Side-chain edits in an antibody Fv against Phage Tail Protein X

The target was Phage Tail Protein X from Acidaminococcaceae.

Target sequence: MAKTYYTIQGDMWDGIAKKLYDDESGVNALLEVNQQYADIVVFPAGIILDVPDYEKPTPTSLLPPWRR

Starting Fv, numbered sequentially along each chain: VH: QVQLVESGGGVVRPGRSLRLSCAASGFTFSSSNMNWVRQAPGKGLEWVAYILSVAGLKYYRDSVKGRFTISRDDSKNTLYLQMNSLRTEDTAVYYCARDLIIQTEPIFVTQIMDVWGLGTTVTVSS VL: DIVMTQSPLSLSVTPGEPASISCRSSQSPQETGVAINRDWYLQKPGHSPQLLIYLISDRFSGVPDRFSGSGSGTEYTLKISRVEAEDVGVYYCMQRVGQLITFGQGTKLEIK

A model of the two together, with the target as the first chain:
Amino acid sequence: MAKTYYTIQGDMWDGIAKKLYDDESGVNALLEVNQQYADIVVFPAGIILDVPDYEKPTPTSLLPPWRR
Amino acid sequence: QVQLVESGGGVVRPGRSLRLSCAASGFTFSSSNMNWVRQAPGKGLEWVAYILSVAGLKYYRDSVKGRFTISRDDSKNTLYLQMNSLRTEDTAVYYCARDLIIQTEPIFVTQIMDVWGLGTTVTVSS
Amino acid sequence: DIVMTQSPLSLSVTPGEPASISCRSSQSPQETGVAINRDWYLQKPGHSPQLLIYLISDRFSGVPDRFSGSGSGTEYTLKISRVEAEDVGVYYCMQRVGQLITFGQGTKLEIK
């Protein structure tokens, strides 16, 4: 379910994604809905971010069955 | 007690400018986000602009972009709305409202407009 | 543009009877992909607006429990279980999506 996040001083995109999704790759989902802030590298406290739904990609499994 | 008092309204002709003020007291203004909301005579509420307590971050409804400027002076606990190139459709009572952050879950929030001023009237007519 | 449509626009209620006001958004939560905050405000005659309900169903501090909110998708509803004389005024639904705030056109509640 989509949520809203209030930044703290020193937040960065990848750290926020880790905090929200347990996956730094979630940065792309965050940026897609928060493009007005894309130029921020280090956040001040008090920025309000939309937090879209995001699912960690299921890891592509493995070698073909006959090579396991 | 938390209080917001607007001033600076008046009667002006189209194309002119006005500057509205909103004096805040009873809370830490410098850490609070703020809104302007207007209400045309006999009409409903219409959001106008939003300013974060973080410097330089401002948002406007499309119909006022480029004409209105929201600003704040934290040393005077005052919110401003500079209204340029006024049009008859800008005629309204203008309210300022505090935007309070509420924590809903450990790391998530929502925002509410919990305190409103009494309003100041702007009339734009030929 | 997002449009918030309230129904009814006017309502006259006998004291002690229930009232129901609905609000429909032109924008689906699923289509936005972001949180949609939905609140209700009351503007009593001669007064500034005051918050009643936020996040669809949470009562603001001091709001009597005869006020309740519910809804999902594009539609949400304010209910008053027993209308009292102090409840007269204009009710506004409000939606916040990102930094954009939109109010409904208002529902005037009067006592019969």

Nothing here was measured: all structures and binding effects were computational predictions.

1. With VH Q111E and VL Q99I, predicted affinity decreased sharply from that of the starting design, the initial baseline. VH Gln111, in CDR-H3, had rested against target Ile48, while VL Gln99, in CDR-L3, had grazed target Gln36, Tyr37 and Ile48. The variant could not be placed reliably, so its contacts were unknown. A carboxylate beside an aliphatic side chain may have been costly to desolvate, although either edit could have been responsible.

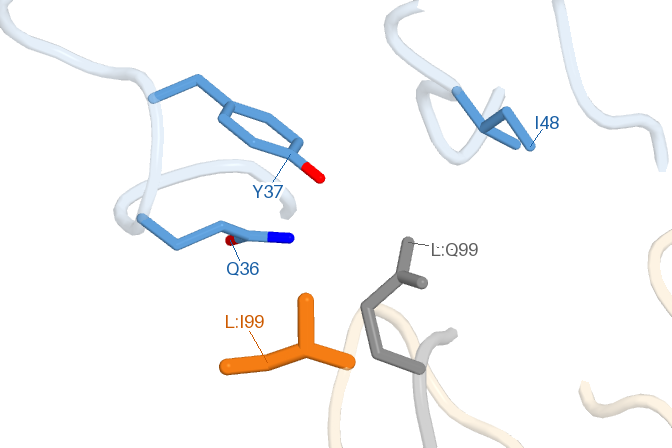
VL Q99I is shown near target Gln36, Tyr37 and Ile48, with the old side chain gray, the new one orange and target residues blue. These views use one predicted model apiece and draw its polar contacts as dashes; only those that persist from model to model count as bonds in the text.

2. For the variant with VH F108L and VL A35F, the computed strength of binding shrank. The ring of VH Phe108, in CDR-H3, had lain against target Lys3, Leu20 and Val51, and VL Ala35, in CDR-L1, against target Ala2 and Lys3. No dependable pose emerged. Removing one ring and adding another plausibly spoiled the fit around target Lys3.

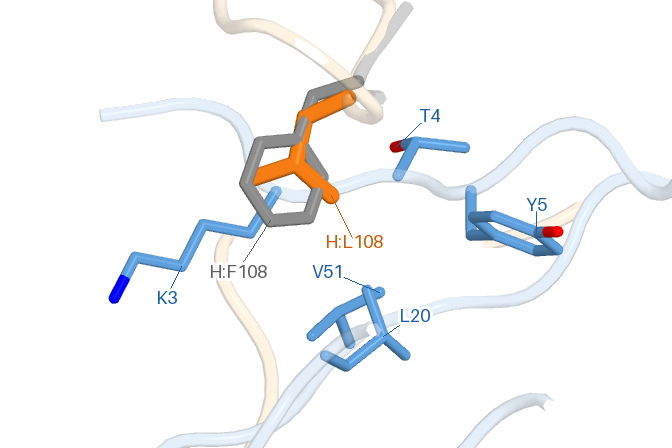
VH F108L is shown with target Lys3, Leu20 and Val51.

3. The binder bearing VH Y59F and VH V109A was predicted to underperform the baseline. VH Tyr59, in CDR-H2, had hydrogen-bonded to target Tyr37. VH Val109, in CDR-H3, had formed a backbone-to-backbone hydrogen bond with target Thr4 and packed against target Thr4 and Tyr6. The new geometry was uncertain, but the edits removed a bonding hydroxyl and two methyl groups, and either loss could have mattered.

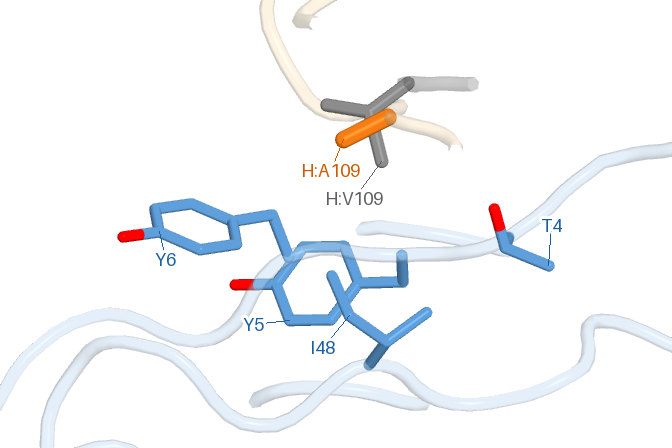
VH V109A is shown beside target Thr4 and Tyr6.

4. With VH L52E and VH A55L, both in CDR-H2, predicted affinity increased greatly. VH Leu52 had only brushed target Gly46 and Ile47, whereas the glutamate hydrogen-bonded to target Tyr37. VH Ala55 had lacked a steady partner, whereas the longer leucine reached target Tyr37 and Ile47. VH Leu57 also gained target Gln36, while VH Tyr59 lost its hydrogen bond, VH Ile107 lost target Leu20, and VH Phe108 lost target Val51. Tyrosine offers both a polar hydroxyl and a nonpolar ring, and serving both probably outweighed those losses. The two edits were carried forward together as the new baseline.

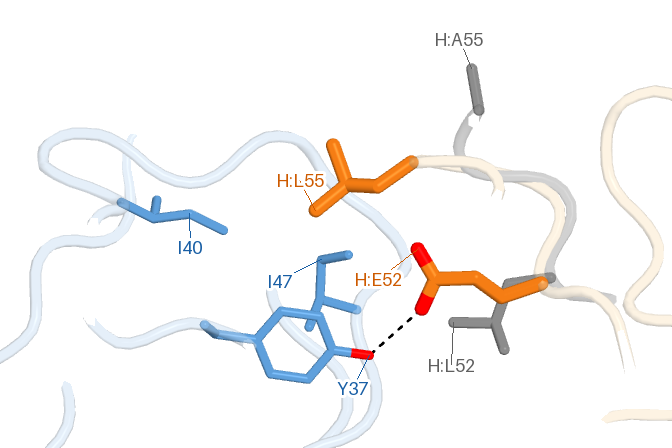
VH A55L and VH L52E are shown with target Tyr37, Ile40 and Ile47, the old binder laid onto the new pose.

5. For the variant with VH F108Y and VH Q111S, modelled binding weakened. The tyrosine kept the phenylalanine's contacts with target Lys3 and Leu20 and added Val51, but the short serine gave up target Ile48. VH Ile107 traded target Lys19 for Leu20, and the bond from VH Glu52 to target Tyr37 disappeared. The lost contacts may have outweighed the new packing, or the added hydroxyl may have suited its nonpolar surroundings poorly.

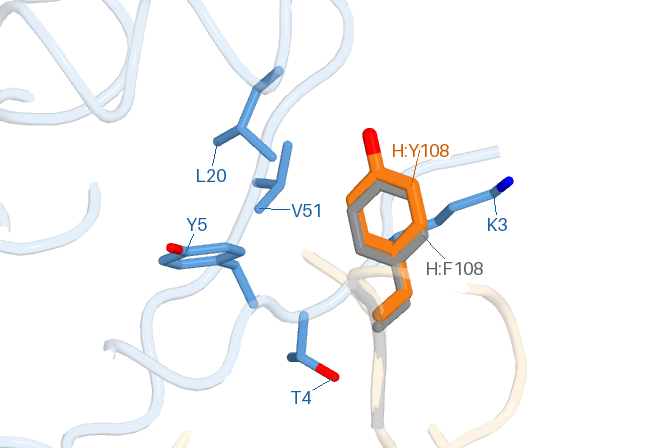
VH F108Y is shown among target Lys3, Leu20 and Val51.

6. The binder bearing VL G33A and VL A35V, both in CDR-L1, fell below the baseline in the predictions. VL Gly33 had skimmed target Ala2, Pro52 and Asp53, and the alanine made equally faint contact with target Val33 and Pro52. VL Val35 retained target Ala2 and Lys3, while VH Phe108 gained target Val51 and VH Val109 gained packing against target Thr4. These contacts did not explain the decline.

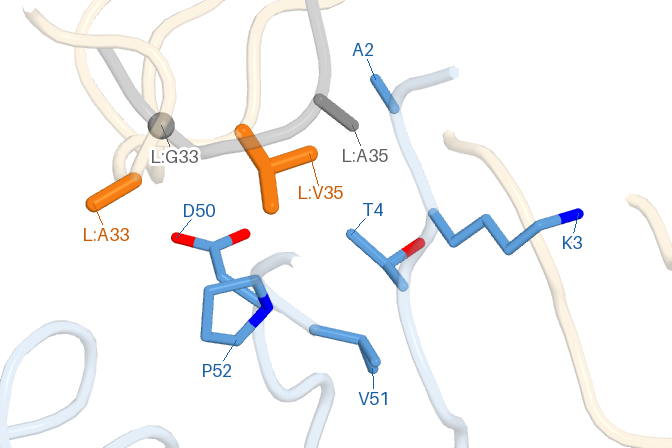
VL A35V and VL G33A are shown near target Ala2, Lys3 and Pro52.

7. With VH F108D and VL A35E, computed affinity decreased steeply. The aspartate kept target Lys3 and made hydrogen bonds to target Thr4, but abandoned Leu20. The glutamate kept target Lys3 and lost Ala2. Although VH Val109 picked up target Ile48, its backbone bond to target Thr4 vanished, as did the salt bridge from VH Glu105 to target Lys3 and the contact of VH Ile107 with target Lys19. Two extra acids near a lysine thus yielded no new salt bridge, and apparently disrupted a better arrangement.

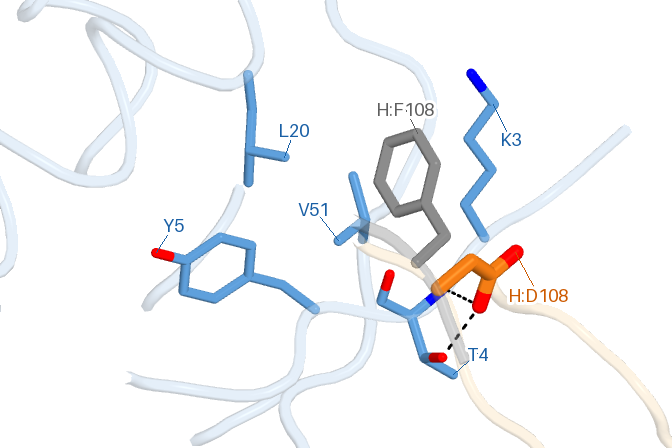
VH F108D is shown with target Lys3, Thr4 and Leu20.

8. For the variant with VH V54L and VH Q111F, the predicted strength of binding shrank markedly. VH Val54, in CDR-H2, had nestled against target Pro44, Gly46 and Ile47, and VH Gln111 against target Ile48. Both replacements added bulk where the surfaces already met, so crowding was a reasonable suspicion, but there was no trustworthy pose to confirm it.

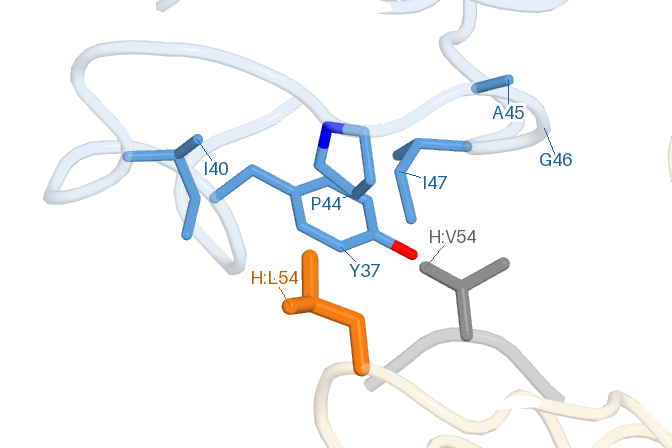
VH V54L is shown beside target Pro44, Gly46 and Ile47.

9. The binder bearing VH E52I and VH F108S was computed to underperform the baseline by a wide margin, and its position on the target was unresolved. An isoleucine side chain could not reproduce the glutamate's hydrogen bond to target Tyr37, and serine offered little to replace the ring against target Lys3 and Leu20. Two separate anchors were probably weakened at once.

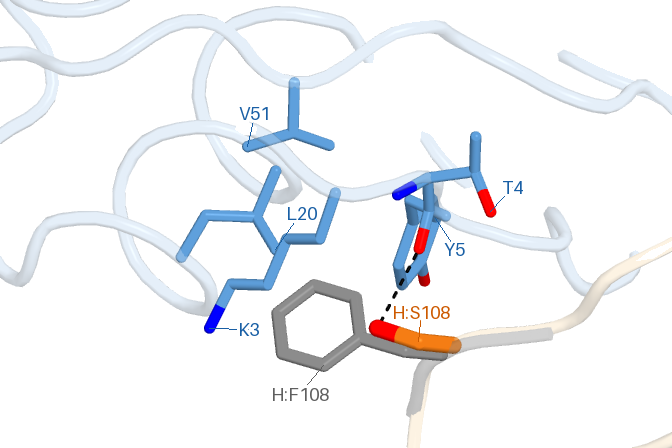
VH F108S is shown near target Lys3, Leu20 and Val51.

10. With VH Q103E and VH V109A, both in CDR-H3, expected affinity decreased. VH residue 103 had no lasting target contact in either form. VH Ala109 preserved the backbone pairing with target Thr4 and added another hydrogen bond to it, but no longer reached target Tyr6. Together with step 3, this suggested that the valine's methyl groups mattered, though an effect of the added charge could not be excluded.

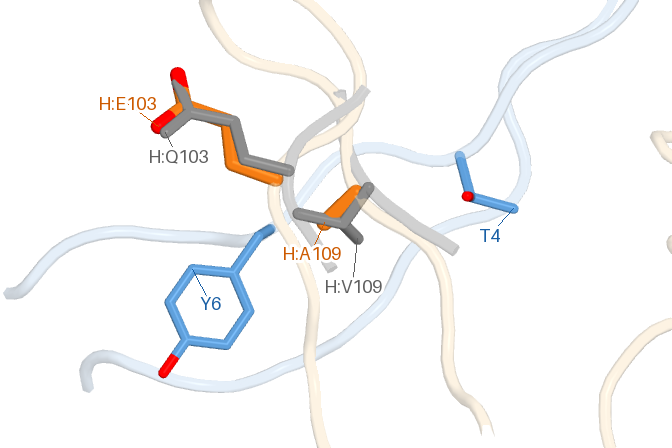
VH V109A and VH Q103E are shown with target Thr4 and Tyr6.

11. For the variant with VH Y59L and VH V109N, modelled binding weakened greatly. VH Tyr59 had by now only grazed target Gln36 and Tyr37, and the leucine made no steady contact. VH Asn109 kept the backbone pairing with target Thr4 and the packing against target Tyr6, and added a bond to the Thr4 backbone. VH Phe108 also gained target Val51. The contacts gave little reason for so large a loss; the cost of stripping water from an amide was one possibility.

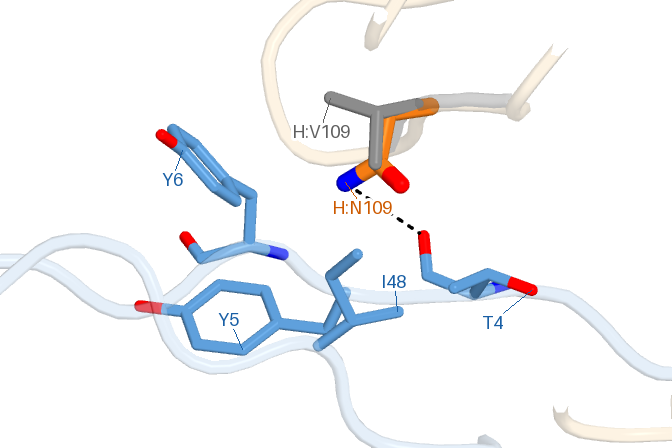
VH V109N is shown among target Thr4, Tyr6 and Ile48.

12. The binder bearing VH V54Y and VH I101W fell far short of the baseline in the predictions. The tyrosine held target Ile47 but lost Pro44 and Gly46. In CDR-H3, VH Ile101 had spanned target Tyr6 and Ile48, whereas the tryptophan packed against and hydrogen-bonded to Tyr6 alone. VH Val109 gained packing against target Thr4. Each large ring engaged fewer residues than its predecessor, suggesting that compact, branched side chains fitted these surfaces better.

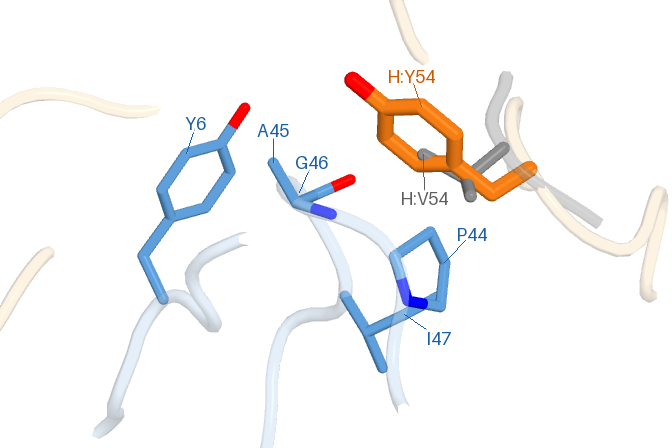
VH V54Y is shown with target Pro44, Gly46 and Ile47.

13. With VH S53A and VH I107L, predicted affinity increased. VH residue 53, in CDR-H2, had no steady target contact before or after. In CDR-H3, VH Ile107 had leaned on target Tyr5 and Lys19, whereas the leucine settled against target Leu20, and neighboring VH Phe108 regained target Val51. Moving the side chain's branch point may have let the two residues cover this hydrophobic patch better, although the alanine could have helped indirectly through loop shape. Both edits entered the baseline.

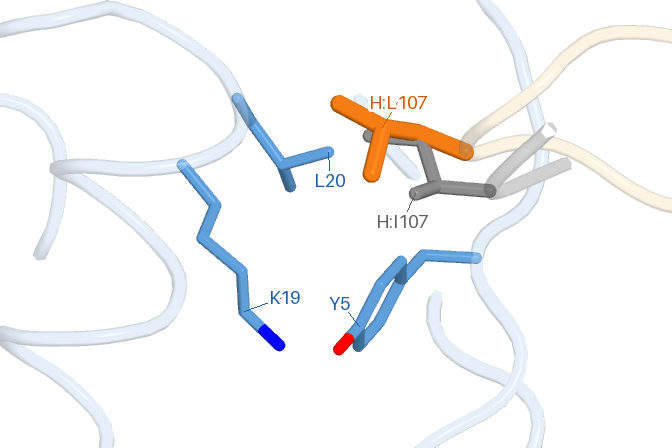
VH I107L is shown beside target Tyr5, Lys19 and Leu20.

14. For the variant with VL G33I and VL A35I, the computed strength of binding shrank severely. VL Ile33 packed against target Val33, where glycine had made only glancing contacts nearby, but VL Ile35 kept target Ala2 and lost Lys3. As in step 6, enlarging both positions was unfavorable, perhaps because the loop needed glycine's flexibility or had little room for branched side chains.

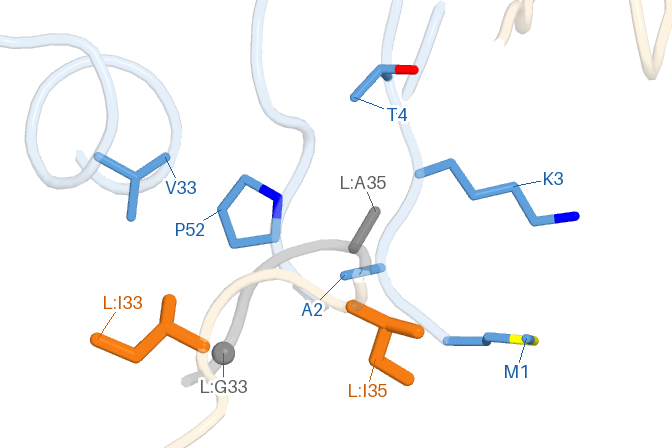
VL A35I and VL G33I are shown near target Ala2, Lys3 and Val33.

15. The binder bearing VH L107I and VL G98T was predicted to underperform the baseline. The restored isoleucine left target Leu20 and returned to Tyr5 and Lys19. In CDR-L3, the threonine turned a faint contact with target Asp50 into a hydrogen bond, without net benefit to the variant. The result supported leucine at VH 107, but the accompanying edit again prevented a clean attribution.

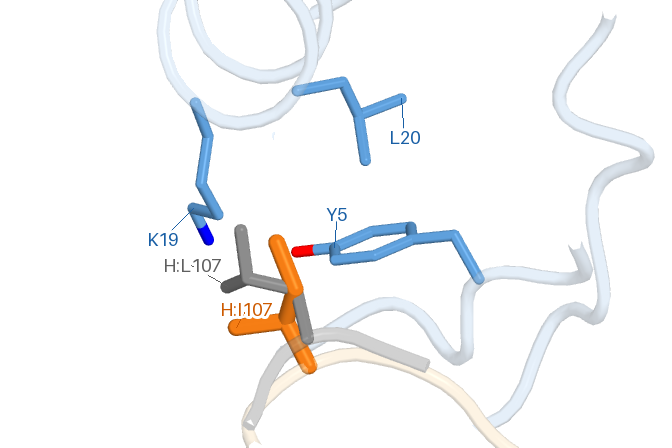
VH L107I is shown with target Tyr5, Lys19 and Leu20.

16. With VH F108H and VL G98A, modelled affinity decreased. The histidine kept target Lys3 and bonded to the backbone of target Thr4, but lost Leu20 and Val51. VL Ala98, like the glycine, merely brushed target Asp50, and VH Glu105 added packing against target Lys3. As in step 7, a polar bond seemed a poor exchange for hydrophobic coverage.

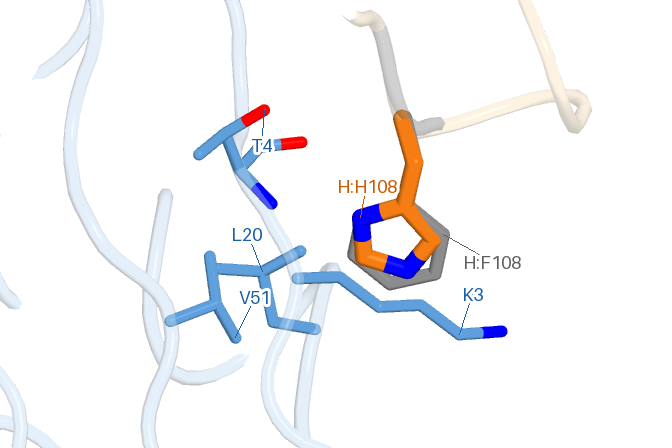
VH F108H is shown among target Lys3, Thr4, Leu20 and Val51.

17. For the variant with VL A35S and VL G98R, the predicted strength of binding persisted at about the baseline level. The serine kept target Lys3 but lost Ala2, the arginine only skirted target Val33 and Asp50 without forming a salt bridge, and VH Glu105 gained packing against target Lys3. Serine's small size and arginine's flexibility may have made the pair tolerable. Neither edit was carried forward.

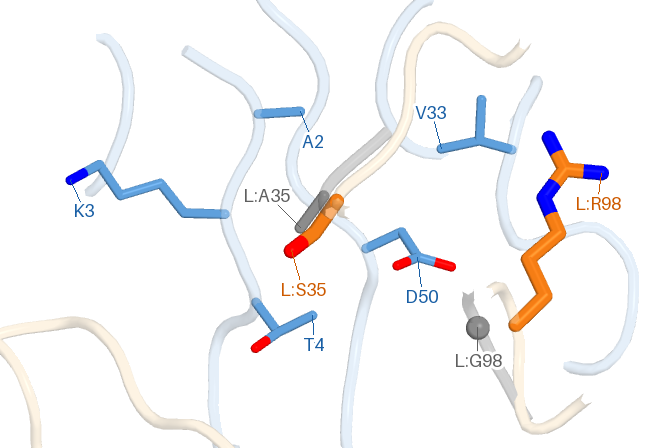
VL A35S and VL G98R are shown with target Ala2, Lys3, Val33 and Asp50.

The best design overall was that of step 13, which carried VH L52E, S53A, A55L and I107L. It had a confidently modelled interface and was predicted to bind far better than the starting design.

Final sequence: VH: QVQLVESGGGVVRPGRSLRLSCAASGFTFSSSNMNWVRQAPGKGLEWVAYIEAVLGLKYYRDSVKGRFTISRDDSKNTLYLQMNSLRTEDTAVYYCARDLIIQTEPLFVTQIMDVWGLGTTVTVSS VL: DIVMTQSPLSLSVTPGEPASISCRSSQSPQETGVAINRDWYLQKPGHSPQLLIYLISDRFSGVPDRFSGSGSGTEYTLKISRVEAEDVGVYYCMQRVGQLITFGQGTKLEIK

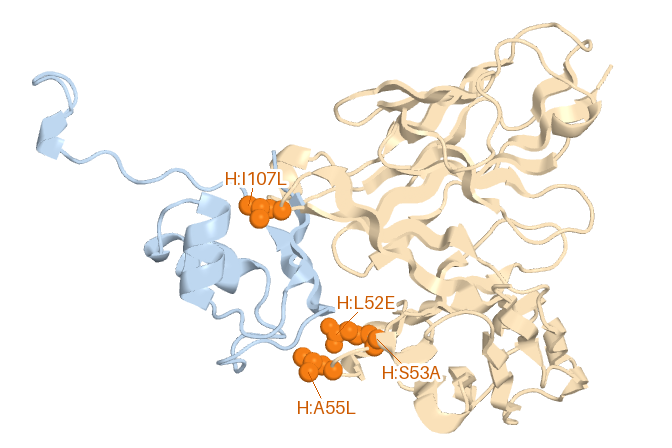
The whole final complex is shown with the target pale blue, the binder pale orange and the side chains that differ from the start as orange spheres.

The predictions favored a binder that held this target mainly through two VH loops. In CDR-H2, they favored a hydrogen-bond acceptor, VH Glu52, for target Tyr37, with VH Leu55 and Leu57 supplying nonpolar surface around that tyrosine and a compact VH Val54 against target Pro44, Gly46 and Ile47. In CDR-H3, they favored hydrophobic VH Leu107 and Phe108 over the patch formed by target Leu20 and Val51, and an acidic VH Glu105 opposite target Lys3. Branched VH Ile101 and Val109 covered target Tyr6, the valine also pairing its backbone with target Thr4, while a neutral VH Gln111 lay against target Ile48. On VL, the preferred arrangement was Val34 against target Val33 and Asp50, flanked by small residues at VL 33 and 35.

Because every step paired two edits, these single-position preferences remained inferences. The predictions argued against replacing VH Phe108, enlarging VH 54 or 101, making VH 109 smaller or polar, and adding bulk to CDR-L1. They also gave no support for pursuing extra hydrogen bonds at the expense of well-fitted nonpolar contacts.